Scientist: The target is a putative restriction endonuclease domain-containing protein, possibly just one domain of it: MNTKKKAMDGIKEFPVTYEVYAAMPDDGKRYEIVDGIMEMMSPGPSTNHQEVSGELEFVLKQTCKSEYKIFHAPLDVILSDTVVLQPDILMIHRSRLHIVTARGIEGPPDLVVEILSPGSRNRDKVIKMKSYAKHGVQEYWIIDTESRTLERYRHDNSELYVLQHLFEGDNRVESAMFPCVSFVLSDIFKEILS

The starting binder is a nanobody: QVQLQESGGGLVQAGESLRLSCAASGGISSILAMGWFRQAPGKEREFVASILWKGDSTYAMDFVKGRFTISRDNSKNTLYLQMNSLKPEDTAVYYCAALVLPSPDSISLRFKYWGQGTQVTVSS

The two are predicted to dock like this:
Amino acid sequence: MNTKKKAMDGIKEFPVTYEVYAAMPDDGKRYEIVDGIMEMMSPGPSTNHQEVSGELEFVLKQTCKSEYKIFHAPLDVILSDTVVLQPDILMIHRSRLHIVTARGIEGPPDLVVEILSPGSRNRDKVIKMKSYAKHGVQEYWIIDTESRTLERYRHDNSELYVLQHLFEGDNRVESAMFPCVSFVLSDIFKEILS
Amino acid sequence: QVQLQESGGGLVQAGESLRLSCAASGGISSILAMGWFRQAPGKEREFVASILWKGDSTYAMDFVKGRFTISRDNSKNTLYLQMNSLKPEDTAVYYCAALVLPSPDSISLRFKYWGQGTQVTVSS
């Protein structure tokens, strides 16, 4: 990229690559790389985050595992030399399992899910959303445990997501892209603390 | 302490090639990666390419990709930059730099050791 390169903003000296990151000593912490900027992830998620993540993965596997490989964090999703993210849940169609490697996921999943927590700030809704859209992740879900909502975004023909649906309450979550997905939204929130 | 010395700069015509060398000495065991940077008159220093010191992984910026090749010779502790198809825009002082392992108490990936630079001038 040329002048005022968006991907390289804030790094005047060098972009951090996956290979540099992978060669670092293990310090017991998790990191993401967004356009060459390495950032440490927050410490472990809240119990509400864990409850929603576990229940969602269970529901998705019940109806989608015959067609999709489904993973949860921690797991590196390597979208480019300088973009490495760790979504909470992801789905990859079984015809594309060549991107599932010993290092992690080397390419865009078909679905990525981020579950918001107090520590995630607006990162998931602004920074990571842009990265997922730019690198070809077709559908993106944002789940907010505070408002008990699910926002479903789909990649348009540009490098941007468009909000397709906001699910709340007892709405049935569905997606034309993933016919196997069908569950009542409130079911994934039934065990969280108020 | 790591000590770095560049050589191989000079004046060339557009389209020609040049190979830069960087001899490394001292505390080489602390090096994670080596890199080339450049600074044109009136501009900020910019990253060009890097190579892992104990591996074959390289990375180069798009503006030099396909034209510049970074490499190393471990027997001589020397880093190279092969610059082909040079353009007037490549005119700059070129610096060799070493990326060291981060501090145990702080995660900071930065190039700590620098050479004095070698001038590359590409005339049209």

Numbering each chain sequentially, without an antibody scheme, how does it sit?

Colleague: Every structure and effect on binding here comes from a model, with nothing measured. The binder's F47, L99 and F111 gather around target F14, and framework E44 forms a salt bridge with target K12. In CDR2, Y59 lies against target P15, T17, D81 and T82, while L52 and S57 meet the helix bearing target E19. In CDR3, L109 touches target V16, M24 and M38.

Scientist: What do K54→R and S103→P do to the binder's affinity?

Colleague: They raise predicted affinity, making this variant the incumbent. Neither position holds a lasting contact before or after, and binder L52 loses target A23, so contacts don't explain the gain. Proline might stiffen CDR3.

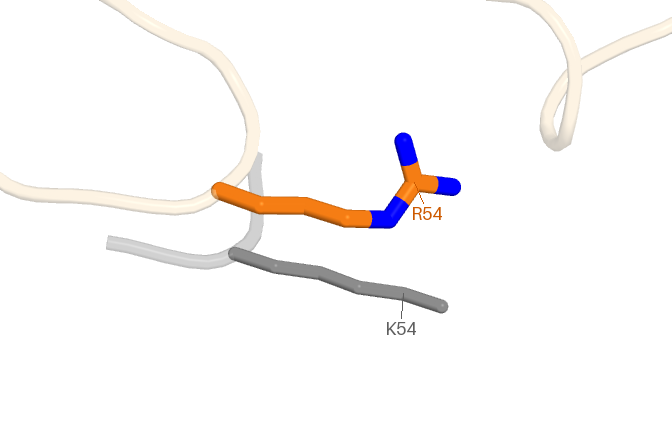
The K54→R site has no target residue near enough to draw; close-ups show old side chains gray, new ones orange and target residues blue. Here and below, any dashes link polar atoms that lie close in one sampled model; the text counts only contacts that most of the models share.

Scientist: Tighter or looser binding after S57→Y, Y59→N and R110→K?

Colleague: Much looser, by prediction, with no reliable placement of the binder. Previously S57 meets target E19 and R110 grazes target E13. I suspect the loss of Y59's broad ring, which asparagine can't replace, but the mutations aren't separated.

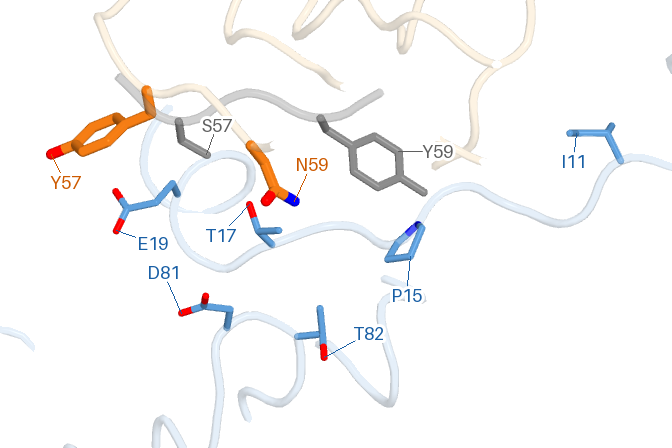
Y59→N and S57→Y with target P15, T17, E19 and D81.

Scientist: Do L52→K, I107→M and L109→S compromise recognition?

Colleague: Yes, severely in the model, which finds no convincing complex. In the incumbent, L52 rests on target E19 and V20, I107 on target M40, and L109 on target V16, M24 and M38. Trading both leucines for polar residues plausibly strips away hydrophobic contact.

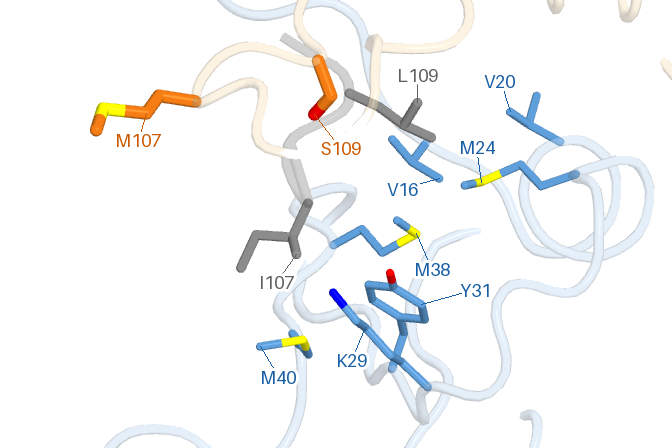
I107→M and L109→S, laid onto the earlier pose, with target V16, M24, M38 and M40.

Scientist: What's the likely effect of S50→V and A98→E?

Colleague: Likely a large loss. S50 lies against target F14 and A98 brushes it, but neither replacement keeps a contact. The binder shifts, gaining contacts with target M8 and I11 through W114 and R45, while F47 loses its backbone hydrogen bond to target I11. Perhaps there's little room for bulk or charge near target F14.

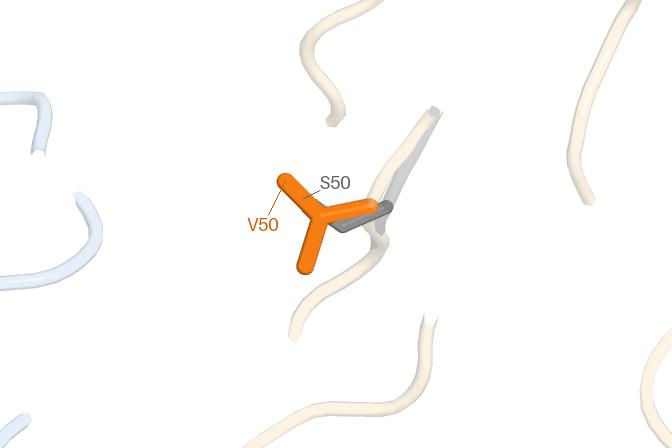
S50→V, with the old binder laid onto the new pose and no target residue near enough to draw.

Scientist: Is the Y59→F, L101→I variant a gain or a loss, in your view?

Colleague: Seemingly a wash in the predictions, so the incumbent stays. F59 keeps tyrosine's partners, target P15, T17, D81 and T82, and I101 keeps target P25. That suggests the hydroxyl at 59 is dispensable.

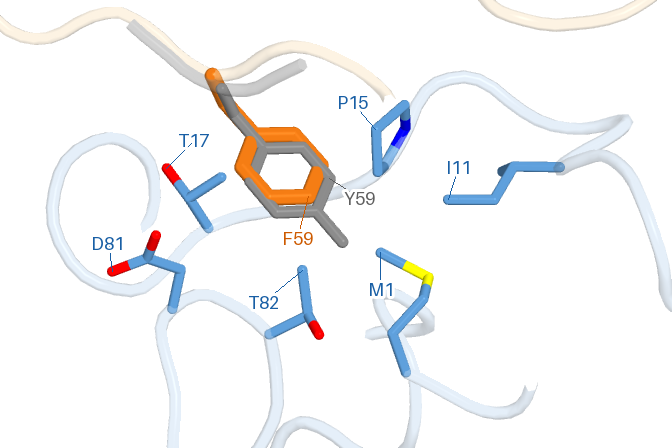
Y59→F with target P15, T17, D81 and T82.

Scientist: What do S50→N and A97→I do to affinity?

Colleague: They lower predicted affinity sharply, leaving the binding position uncertain. Both original side chains, one in CDR2 and one in CDR3, are small and touch target F14. Larger ones may crowd that ring.

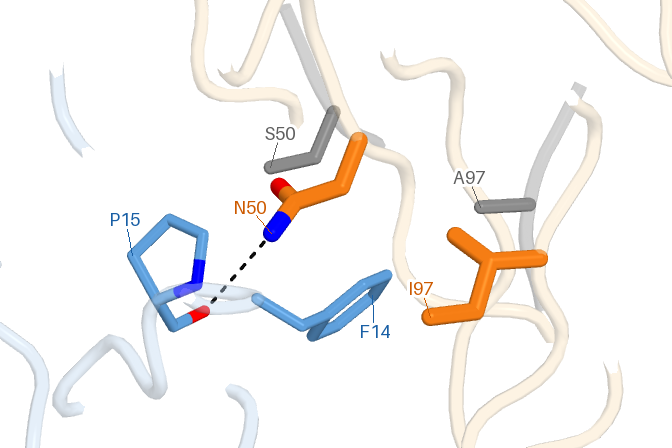
S50→N and A97→I with target F14 and P15.

Scientist: Tighter or looser after S57→Y and I107→Y?

Colleague: Looser, the model predicts. Y57 keeps target E19, adds target T17 and hydrogen-bonds to target D81. Y107 keeps target M40 and adds target Y31. Those extra contacts don't explain the loss.

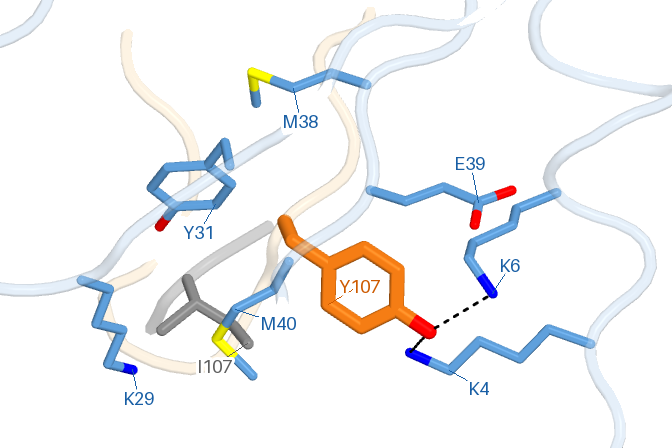
I107→Y with target Y31, M38 and M40.

Scientist: Do L52→I, S57→T and L99→I compromise recognition?

Colleague: Yes, predicted recognition suffers badly, and no dependable arrangement emerges. The originals meet target E19, V20 and F14. These mutations look conservative, but each adds a branch next to the backbone, which may fit poorly or distort a loop.

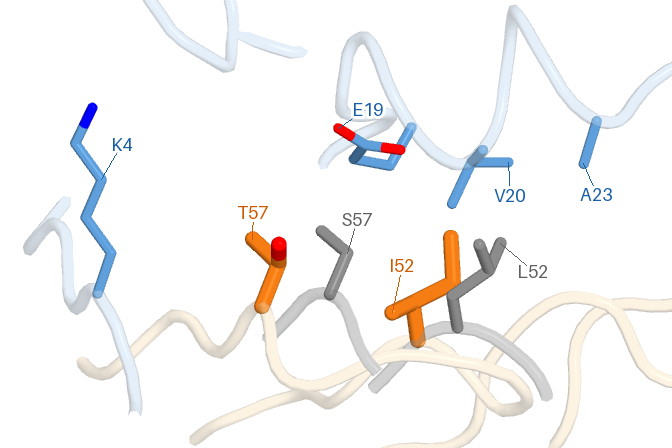
L52→I and S57→T with target E19, V20 and A23.

Scientist: What's the likely effect of L52→P, L99→G and L109→M?

Colleague: Likely a large loss; the model can't settle where the binder goes. Glycine removes the side chain touching target F14, and proline may bend CDR2 beside target E19 and V20. Methionine could still suit target V16, M24 and M38, but its own effect is hidden.

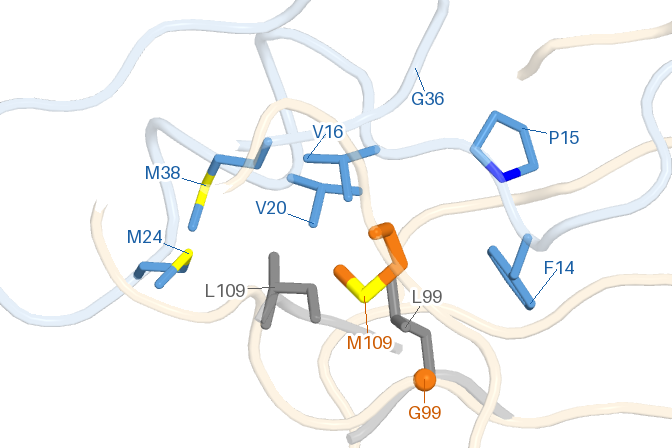
L109→M and L99→G, laid onto the earlier pose, with target F14, V16, M24 and M38.

Scientist: Is Y59→R with A97→V a gain or a loss?

Colleague: Seemingly a large loss in predicted binding. R59 forms a salt bridge with target D81 but gives up the ring's packing, while V97 still touches target F14. Binder F37 picks up target K12 as E44 stops nestling against it, and M61 leaves target I11. The charge pair apparently can't offset the rest.

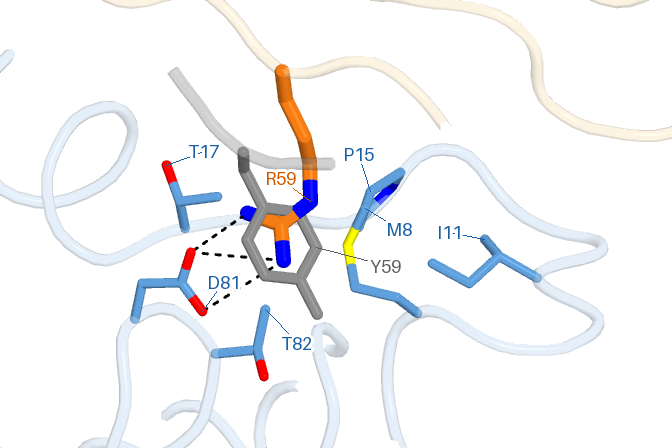
Y59→R with target P15, T17, D81 and T82.

Scientist: What do R110→L and F111→S do to affinity?

Colleague: They raise it in the model, and this becomes the incumbent. Where R110 only grazes target E13, L110 lies against target M24, plausibly a better hydrophobic match. F111 no longer holds a regular contact by this stage, and serine makes none. CDR3's contacts also rearrange: L109 trades target V16 for Y31, and I107 leaves target M40.

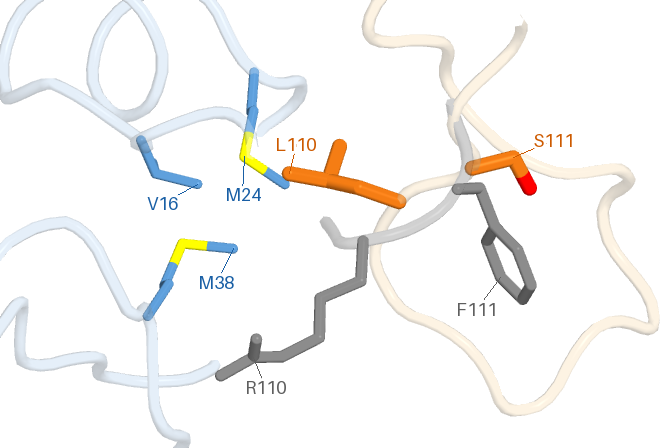
R110→L and F111→S, with the old binder laid onto the new pose, beside target V16, M24 and M38.

Scientist: Tighter or looser after A33→V and Y59→E?

Colleague: Predicted to be much looser. E59 keeps target P15 and T17 but puts negative charge near target D81, which probably repels it. In CDR1, V33 keeps target F14 and adds V20, and L32 reaches target A23. However, binder L52 loses target E19, and L109 loses target M38.

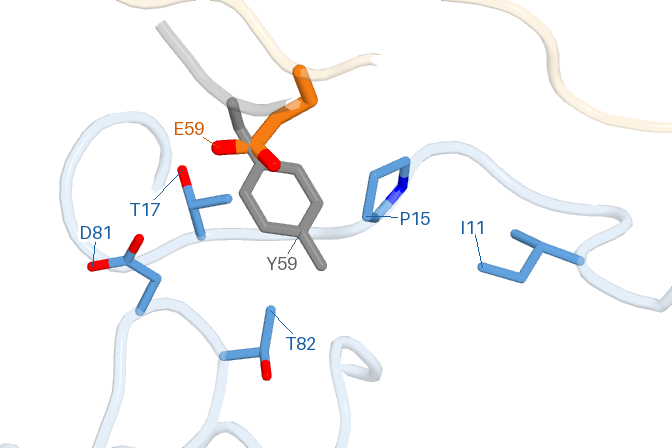
Y59→E with target P15, T17, D81 and T82.

Scientist: Do S57→R and Y59→Q compromise recognition?

Colleague: Yes, heavily, according to the prediction. R57 adds a salt bridge to target E19, and binder L110 gains target V16, but Q59 merely skims target T17 and D81. Again a new charge pair seems unable to compensate for the missing ring.

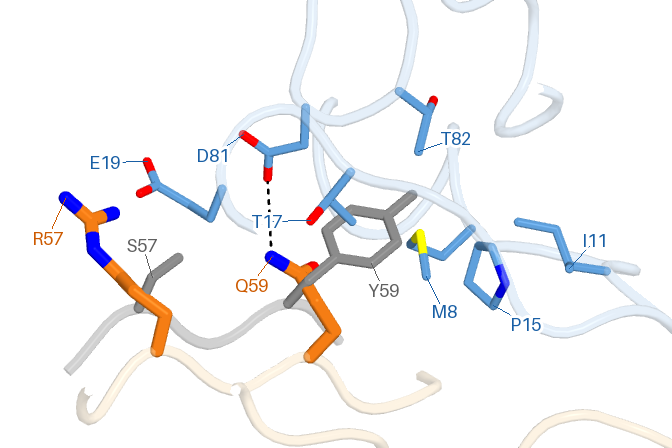
Y59→Q and S57→R with target P15, T17, E19 and D81.

Scientist: What's the likely effect of G35→M and L109→K?

Colleague: Likely a large loss. Lysine abandons leucine's contacts with target Y31 and M38, a surface probably ill suited to charge. M35 presses against target F14, which glycine hardly reaches, but the binder shifts and its A33 loses that ring.

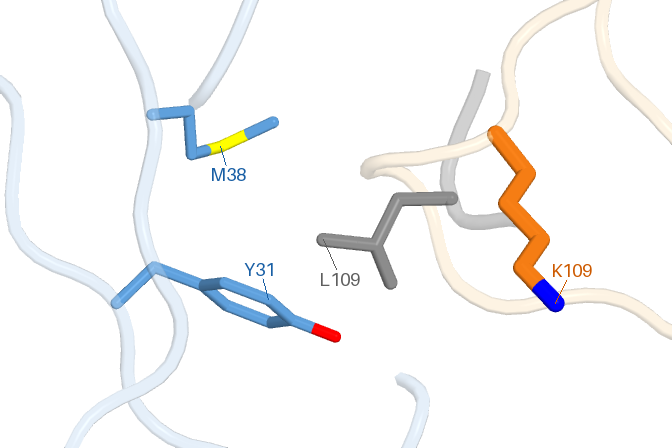
L109→K with target Y31 and M38.

Scientist: And M34→Y with S50→Y, gain or loss?

Colleague: Seemingly a large loss in modelled binding. Position 34 only brushes target F14 either way. Y50 keeps target F14, adds P15 and V20, and hydrogen-bonds to target T17 and the backbone there and at P15. The contacts don't account for the result, though tyrosine at 34, normally an inward-facing position, might strain the nanobody's core.

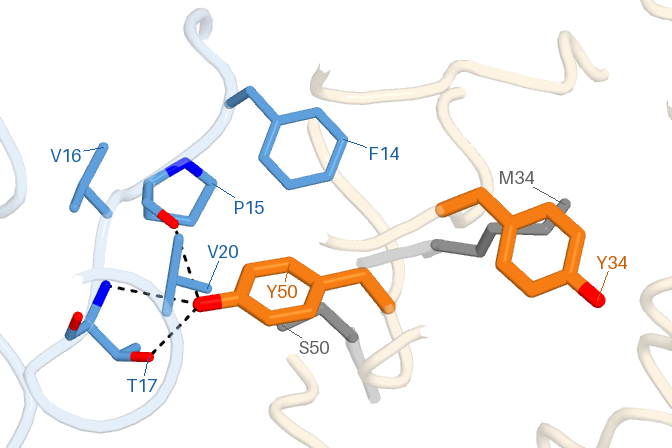
S50→Y and M34→Y with target F14, P15, T17 and V20.

Scientist: What do S50→R and L99→N do to affinity?

Colleague: They lower predicted affinity greatly, with no trustworthy docking position. Both originals touch target F14. A long, charged arginine and a polar asparagine are probably poor neighbors for that nonpolar ring.

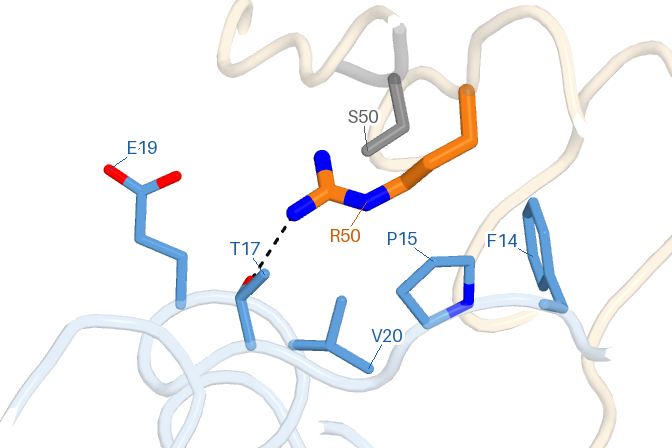
S50→R with target F14, P15, T17, E19 and V20.

Scientist: Tighter or looser after M34→L, I107→P and L109→I?

Colleague: Tighter, by prediction, so this is the new incumbent. L34 grazes target F14 as methionine does, position 107 stays clear of the target, and I109 keeps target Y31 but drops M38. No new contact explains the gain. Proline may steady CDR3, or leucine may fit the core better.

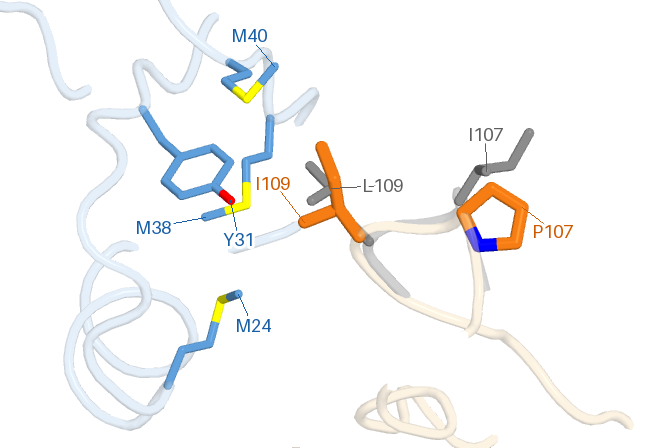
L109→I and I107→P with target M24, Y31, M38 and M40.

Scientist: Do Y59→M, A98→F and I109→D compromise recognition?

Colleague: Yes, predicted recognition falls a long way. M59 retains only target P15, F98 loses alanine's light touch on target F14, and D109 leaves target Y31. Binder S57 also loses target E19. With several patches eroding together, no single mutation takes the blame.

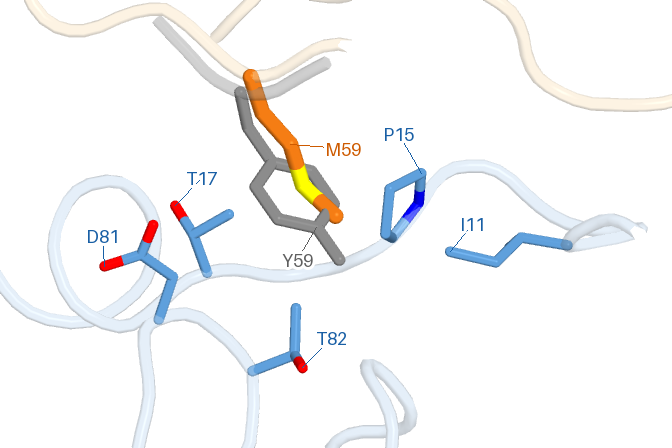
Y59→M with target P15, T17, D81 and T82.

Scientist: Which design comes out best overall?

Colleague: The incumbent carrying M34→L, K54→R, S103→P, I107→P, L109→I, R110→L and F111→S. It is predicted to bind far better than the start, with a confidently modelled interface.

Its sequence is: QVQLQESGGGLVQAGESLRLSCAASGGISSILALGWFRQAPGKEREFVASILWRGDSTYAMDFVKGRFTISRDNSKNTLYLQMNSLKPEDTAVYYCAALVLPPPDSPSILSKYWGQGTQVTVSS

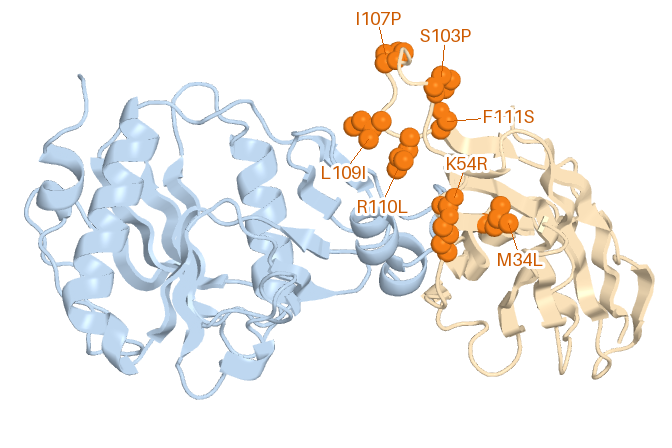
The whole final complex, target pale blue and binder pale orange, with side chains that differ from the start as orange spheres.

Scientist: So what does this target want from a binder?

Colleague: The predictions favor enclosing target F14 with the binder's small A33, S50 and A97 and larger F37, L99 and K112. Along the same target loop, binder F47 hydrogen-bonds backbone to backbone with I11, while binder E44 and K112 form salt bridges with target K12 and E13, respectively.

They also favor an aromatic ring at binder 59, tyrosine or phenylalanine, across target P15, T17, D81 and T82. Beside target E19 and V20, the binder's L52 and S57 appear worth keeping. Aliphatic side chains suit binder 101 against target P25, 109 against target Y31, and 110 against target V16 and M24. Prolines at binder 103 and 107 accompany gains without lasting target contacts.

The predictions disfavor enlarging the small residues around target F14, replacing binder L52 or L99, putting polar or charged groups at 109, and giving up the ring at 59, even when a salt bridge appears. Since every variant combines mutations, these preferences are inferred from patterns, and extra contacts alone don't guarantee better predicted binding.